The starting design is a 66-residue minibinder that lays its second helix and C-terminal tail against a bacterial dihydrofolate reductase.

Target sequence: MRTVSAIVAMATNRCIGRDNTLPWRLPADLKRFKQLTMGHTLVMGRKTYESIGRPLPGRTMVVVTRQRDYAPEGVQVAHSLEQALELARGDEVFIAGGADLYRQAMPHVRRLHLTRIGRDYEGDTFFPEVDLSGWKLVTEEHHPATATEPPFSFLTYER

Starting binder: GILKVKFIIHRPTKEAIAALKELFAKYGVEIKEQTPNKIIVELEAPEETNKAFEDELELLILQYMN

Computed backbone of the complex, before any changes:
């Protein structure tokens, strides 16, 4: 049985985006996303996939949509989260948003790769509220604030 | 060896286009087609340079992930 993981960067107020972009500039987080997902299946909603505009090299891309005729090159299409999870291959599948897909996926998620950004950001897209009190924090890596970056932490929770 | 590699970016925002063009200039990337719906570019360079460009392109694109 494969691990279903969510991967997300969010602000203190749970903001994950504004106007189809990240409100922050954290190159280390983008590199972490690439490193964790390389060689794995990455599941996302259609709006999220269209915001990146191409398949990500080295990942198996599964796009979830209700649109029956959606068939962009280079990705697999699923019409439900359950179907997307059936299409996944390997030991770990990554749910990468957006907000509605995170919400649907959380009952299945047993590992959370969280980048916690230590300030509020104004935005229009938010990660669902999740009670992590029953989860085990298995790794943490803290990055203090700099002149140009807020403080942030890479956290991995498991249940 | 020298490789000629083509990259396609769909539906970039105006902000992404400005950042992409700076990246293209950094690597000497040739724009083959630009329409409102896509940019097609080509880089003719050693394999490691093409890989470095693709890595930077991914990080740029991820900044605009919703």
């Amino acid at each position: 049985m494969r691990t279903v993981s969510a991967i997300v960067a969010m602000a203190t107020n749970r903001c994950i985006g504004r106007d189809n972009t990240l409100p922050w500039r954290l190159p280390a987080d983008l590199k972490r996303f690439k490193q964790l997902t390389m060689g794995h299946t990455l599941v996302m909603g259609r709006k999220t996939y269209e915001s990146i505009g191409r398949p990500l090299p080295g990942r198996t891309m599964v796009v979830v949509t209700r649109q029956r005729d959606y068939a962009p090159e280079g990705v697999q299409v699923a019409h439900s989260l359950e179907q997307a999870l059936e299409l996944a291959r390997g030991d770990e599948v990554f749910i990468a948003g957006g907000a509605d897909l995170y919400r649907q996926a959380m009952p299945h998620v047993r590992r959370l790769h969280l980048t916690r950004i230590g300030r509020d950001y104004e935005g229009d897209t938010f990660f669902p509220e999740v009670d992590l009190s029953g989860w085990k924090l298995v790794t943490e890596e803290h990055h203090p604030a700099t002149a140009t970056e807020p403080p942030f932490s890479f956290l991995t929770y498991e249940r | 060896g020298i490789l000629k590699v083509k990259f396609i970016i769909h539906r970039p925002t105006k902000e992404a286009i400005a950042a992409l063009k700076e990246l293209f200039a950094k690597y000497g990337v040739e724009i083959k087609e630009q329409t409102p719906n896509k940019i097609i570019v080509e880089l003719e360079a050693p394999e490691e340079t093409n890989k470095a460009f693709e890595d930077e392109l991914e990080l740029l694109i991820l900044q605009y992930m919703n």

Along that helix, binder L59, I61 and L62 meet a hydrophobic surface that includes target L30, F33, I52 and L56. Binder E54, D55 and E58 form salt bridges with target R54, K34 and R59, respectively. Near the end of the chain, binder Q63 and N66 supply hydrogen bonds, while an earlier loop brings H10 to target G53 and R11 to target E50. All structures and effects of sequence changes here come from computation, and none is measured.

Q: Does E54->P give this binder better affinity than the starting design has?

A: No, poorer affinity is predicted. Binder E54, in the second helix, pairs with target R54 and rests against P57. The variant cannot be placed reliably, so its contacts are unknown. Proline lacks the backbone NH that a helix uses for hydrogen bonding, and it may distort this one.

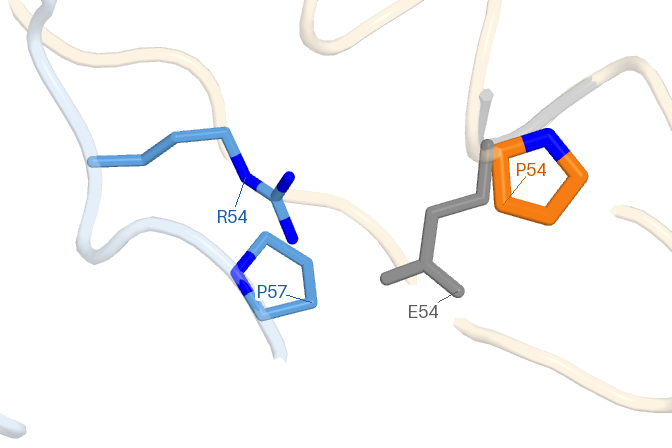
E54->P laid onto the earlier pose near target R54 and P57, with the old side chain gray, the new one orange and target residues blue. These views use one predicted model apiece and draw its polar contacts as dashes; the description keeps to bonds found in a majority of the models.

Q: Is L59->W a gain-of-affinity substitution?

A: No, it is expected to reduce affinity. The helical leucine lies against target L30 and K31, and with tryptophan no dependable binding position emerges. The large ring is perhaps more than this site can accommodate.

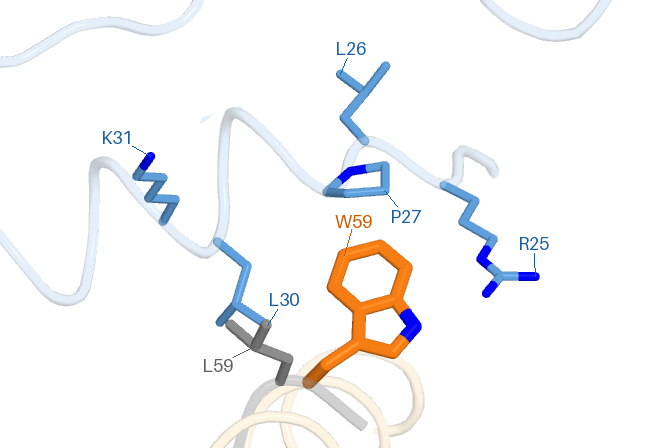
L59->W beside target R25, L26, P27, L30 and K31.

Q: What about L59->E at the same position? Is it worth making?

A: Probably not; binding is predicted to fall. Glutamate could in principle pair with target K31, but there is no trustworthy pose to support that. More likely, a charge is a poor replacement for leucine's hydrophobic contact with target L30.

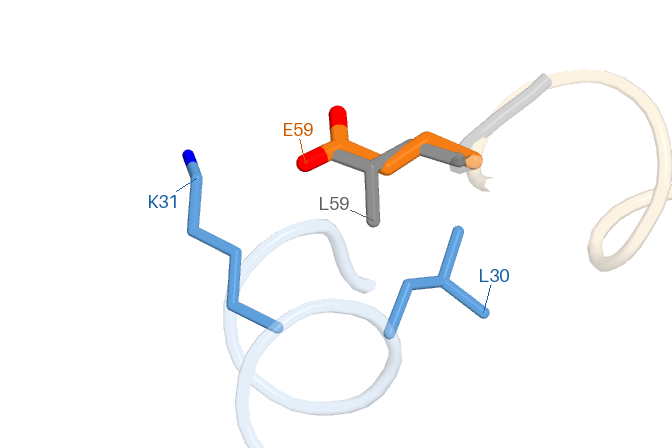
L59->E with target L30 and K31.

Q: Is the L62->I/N66->H variant affinity-enhancing, affinity-reducing or neutral?

A: Affinity-reducing, by prediction. Binder L62 sits against target F33 and L56. The terminal N66 hydrogen-bonds to target N20 and, through its backbone, to T48 and S51. The variant's placement is uncertain. Isoleucine's branching near the backbone may suit the helix less well, or histidine may crowd the tail, but the two effects cannot be separated.

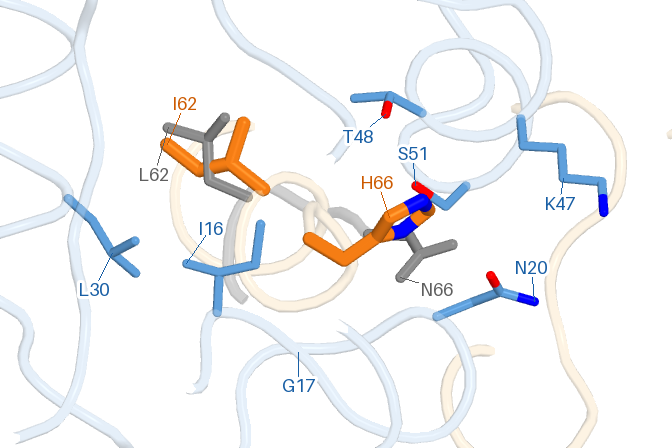
L62->I/N66->H among target residues including N20, L30, T48 and S51.

Q: Does L20->Y give better affinity than the running best has?

A: No, modelled affinity is poorer. Binder L20 belongs to the first helix and has no consistent contact with the target, and the variant has no reliable pose. Contacts do not explain this result, though a bulkier residue might disturb the binder's own fold.

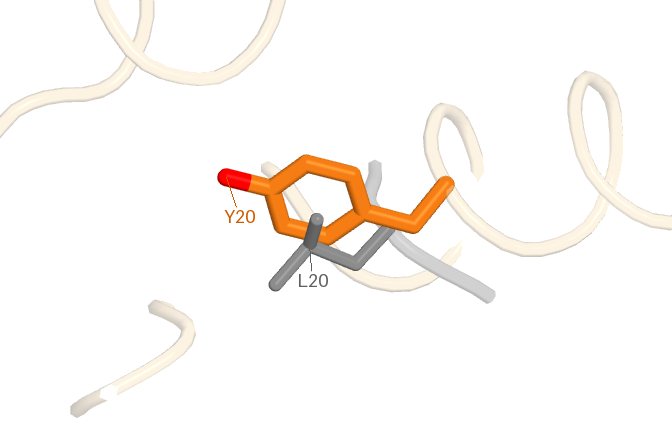
L20->Y, with no target residue close enough to be drawn.

Q: Is E58->D a change that gains affinity?

A: No, predicted affinity drops. From the second helix, E58 reaches target R59 for a salt bridge while lying along K34 and L56. Aspartate keeps the charge but is one methylene shorter and less favorable in a helix. Either difference could matter, as the new geometry is unresolved.

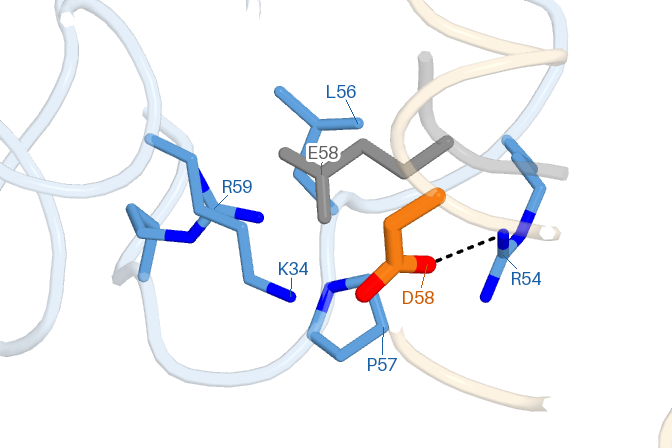
E58->D near target K34, R54, L56, P57 and R59.

Q: Consider Y64->F. Is it worth it?

A: Probably, yes. A gain in binding is predicted. At the end of the second helix, phenylalanine keeps tyrosine's contact with target T21, and its backbone adds a hydrogen bond to target S51. Removing the hydroxyl may let this end of the helix settle differently. The variant becomes the running best, and F64 is carried forward.

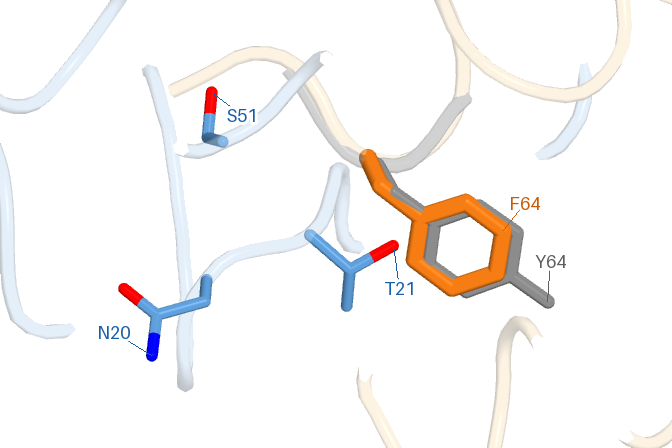
Y64->F beside target N20, T21 and S51.

Q: How would you classify L57->W/Q63->I: enhancing, reducing or neutral?

A: Strongly affinity-reducing in the prediction. Both positions are in the second helix. L57 leans on target R54, while Q63 hydrogen-bonds with target T21 and the backbone of L22 and W24. No convincing complex emerges for the variant. Isoleucine cannot make glutamine's side-chain hydrogen bonds, a plausible cost, but tryptophan's bulk could also be responsible.

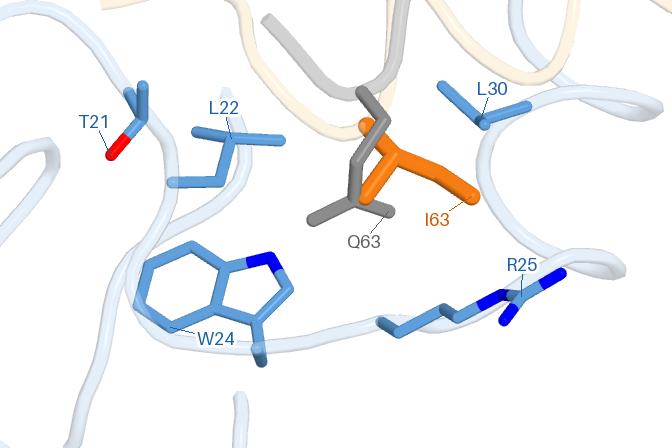
Q63->I with target T21, L22, W24, R25 and L30.

Q: Does F64->T improve on the affinity of the running best?

A: No, far poorer affinity is expected. Binder F64 touches target T21 and bonds through its backbone to S51, whereas the threonine variant cannot be positioned with confidence. Both aromatic residues fare better here, which suggests that a small, beta-branched side chain supports this helix end poorly.

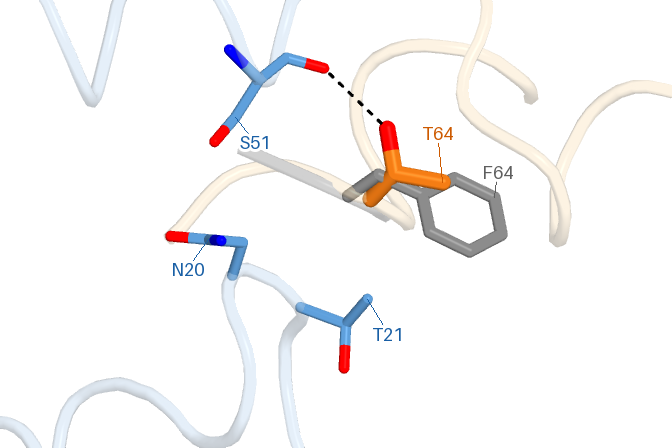
F64->T near target N20, T21 and S51.

Q: Is I8->Q a gain-of-affinity substitution?

A: Yes, predicted affinity improves greatly. In the binder's first strand, I8 only grazes target R54, whereas Q8 makes a backbone-to-backbone hydrogen bond with target G53. Its neighbors rearrange too: binder H10 leaves target G53 to bond with the backbone of E50, and binder V5 and F7 come against target R54. Farther away, F64 loses its contact with target T21.

Because the new bond uses the backbone, glutamine probably acts indirectly, by favoring a different seating of the strand. Q8 joins F64 in the running best.

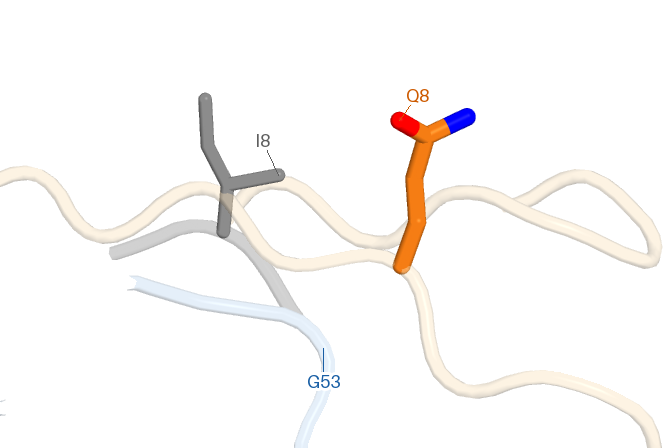
I8->Q near target G53, with the old binder laid onto the new pose.

Q: Would N66->M be worth making?

A: Probably not; binding is predicted to fall sharply. The terminal asparagine rests on target N20, with backbone hydrogen bonds to T48 and S51. Methionine instead reaches target L22, F33 and I52. Binder Q8 gains packing with target G53, but M65 loses target F33, and H10 and F64 lose their bonds to target E50 and S51. The new hydrophobic contacts apparently do not repay the lost hydrogen bonds.

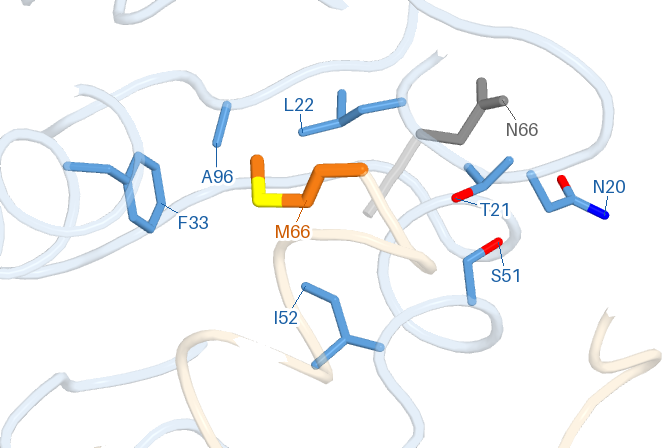
N66->M among target N20, T21, L22, F33, S51, I52 and A96.

Q: Does H10->M count as affinity-enhancing, affinity-reducing or neutral?

A: Neutral, as computed. The loop residue H10 lies against target E50 and shares a backbone hydrogen bond with it. Methionine only brushes that residue, while binder F64 regains contact with target T21. Either these shifts offset each other or the histidine contributes little. The running best keeps H10.

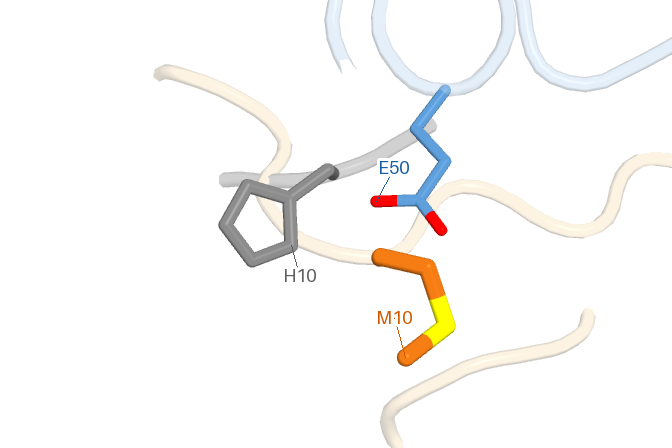
H10->M beside target E50.

Q: Does L62->F give the binder better affinity than the running best has?

A: No, predicted affinity is far poorer. Binder L62 now nestles among target L30, F33 and L56, and phenylalanine leaves the binding position in doubt. A hydrophobic site still selects for shape, and the rigid ring may not fit where leucine does.

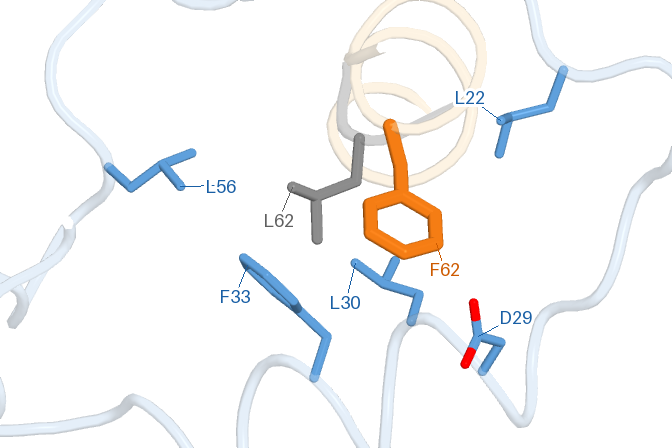
L62->F with target L22, D29, L30, F33 and L56.

Q: Is there affinity to be gained from L59->A?

A: No, it reduces modelled affinity. Leucine covers target L30 and K31, while alanine scarcely reaches L30. Since tryptophan and glutamate also fare worse, this helical position seems to prefer a medium-sized hydrophobic side chain.

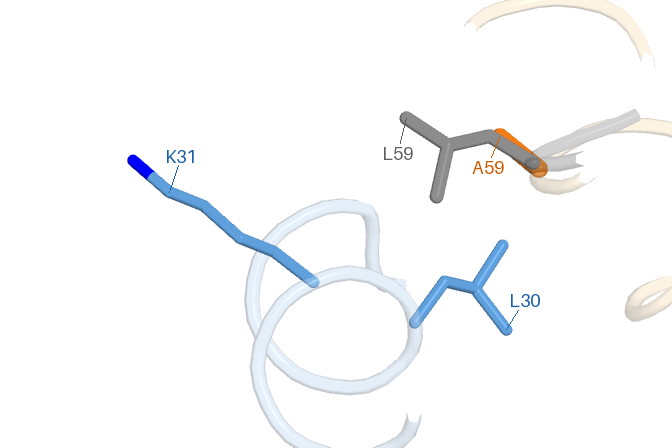
L59->A next to target L30 and K31.

Q: Suppose we make F7->I/A19->E. Is that worthwhile?

A: Probably, yes. A large gain in binding is predicted. In the first strand, F7 lies against target R54, whereas I7 touches I52, G53 and R54 only lightly. In the first helix, A19 has no lasting target contact, whereas E19 forms a salt bridge with target R25. Binder I9 also settles onto target S51 and I52, and H10 loses its packing against target E50.

The gain could come from the added charge pair, the new fit around position 7, or both, since neither change is tested alone. Both are carried into the running best.

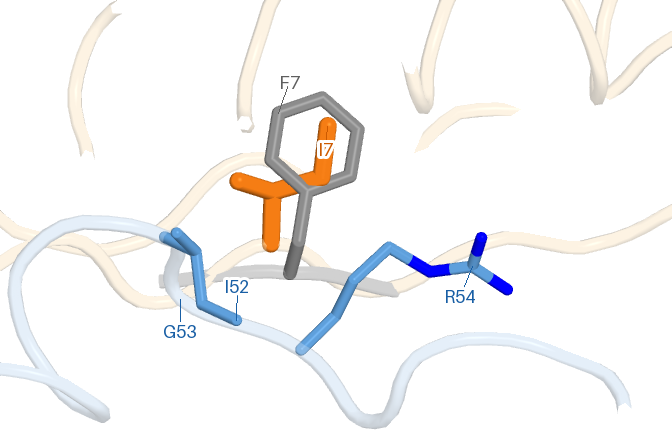
F7->I beside target I52, G53 and R54.

Q: Where does E54->I belong: affinity-enhancing, affinity-reducing or neutral?

A: Neutral, with about equal affinity expected. The salt bridge to target R54 gives way to glancing contacts with R54 and P57, and binder L62 loses touch with target L30. The bridge thus seems dispensable here, which fits the idea that proline's earlier cost comes from the backbone. The running best retains E54.

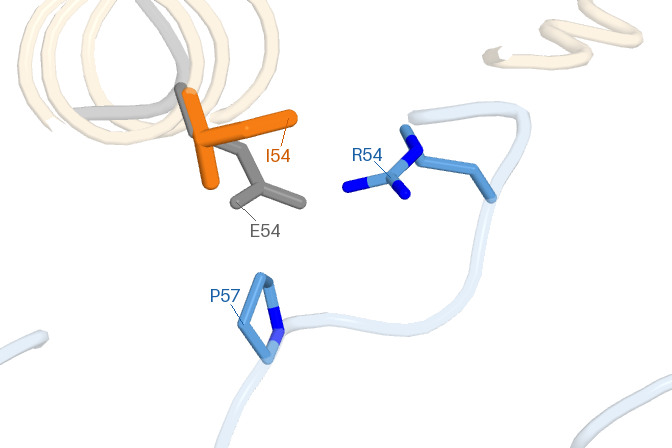
E54->I near target R54 and P57.

Q: Does I9->Y give better affinity than the running best has?

A: No, much poorer affinity is predicted. From its loop, binder I9 fits against target S51 and I52, while tyrosine lies on G53 instead. Binder E15 gains a salt bridge to target R25 and M65 reaches target A96, but I61 also loses target I52. The packing around that target isoleucine appears to matter more than the added contacts.

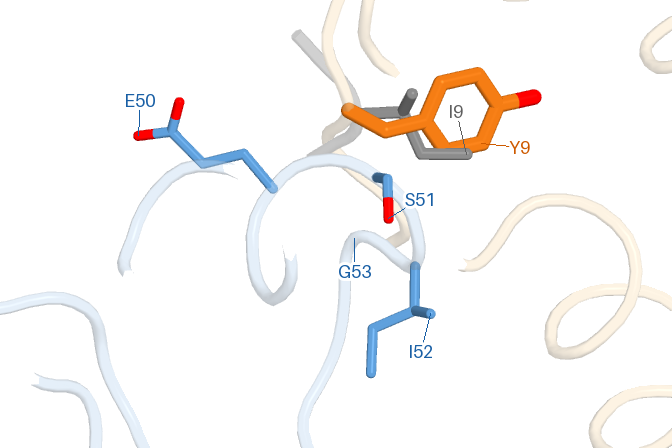
I9->Y with target E50, S51, I52 and G53.

The best design overall carries F7->I/I8->Q/A19->E/Y64->F. Its predicted binding is far better than that of the start, and its interface is modelled with confidence.

Final binder: GILKVKIQIHRPTKEAIAELKELFAKYGVEIKEQTPNKIIVELEAPEETNKAFEDELELLILQFMN

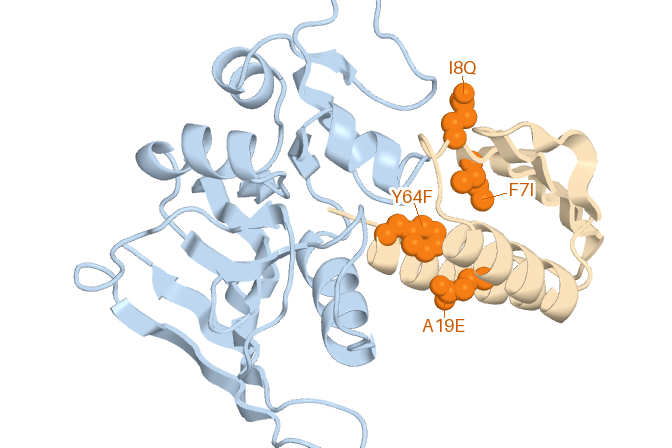
The whole final complex, with the target pale blue, the binder pale orange and side chains that differ from the start as orange spheres.

Taken together, the predictions favor a helix that presents well-fitted aliphatic side chains, binder L59, I61 and L62, to target L30, F33, I52 and L56, with binder M65 extending the patch. Acidic residues meet the basic ones around it: binder E58 with target R59, D55 with target K34, and E19 with target R25. Glutamate is preferred to aspartate at binder position 58, while D55 is untested and E19 is supported only together with I7.

At the binder's C-terminal end, the favored arrangement is phenylalanine at 64 with hydrogen-bonding Q63 and N66, although Q63 is changed only as part of a pair. Along target residues 50 to 54, it is glutamine at binder position 8, with its backbone bond, and a compact hydrophobic isoleucine at 9. Binder positions 10 and 54 show some tolerance. The predictions argue against proline in the interface helix, aromatic replacements at binder 9, 20, 59 or 62, a small or acidic residue at 59, threonine at 64, and trading the tail's hydrogen bonds for hydrophobic bulk.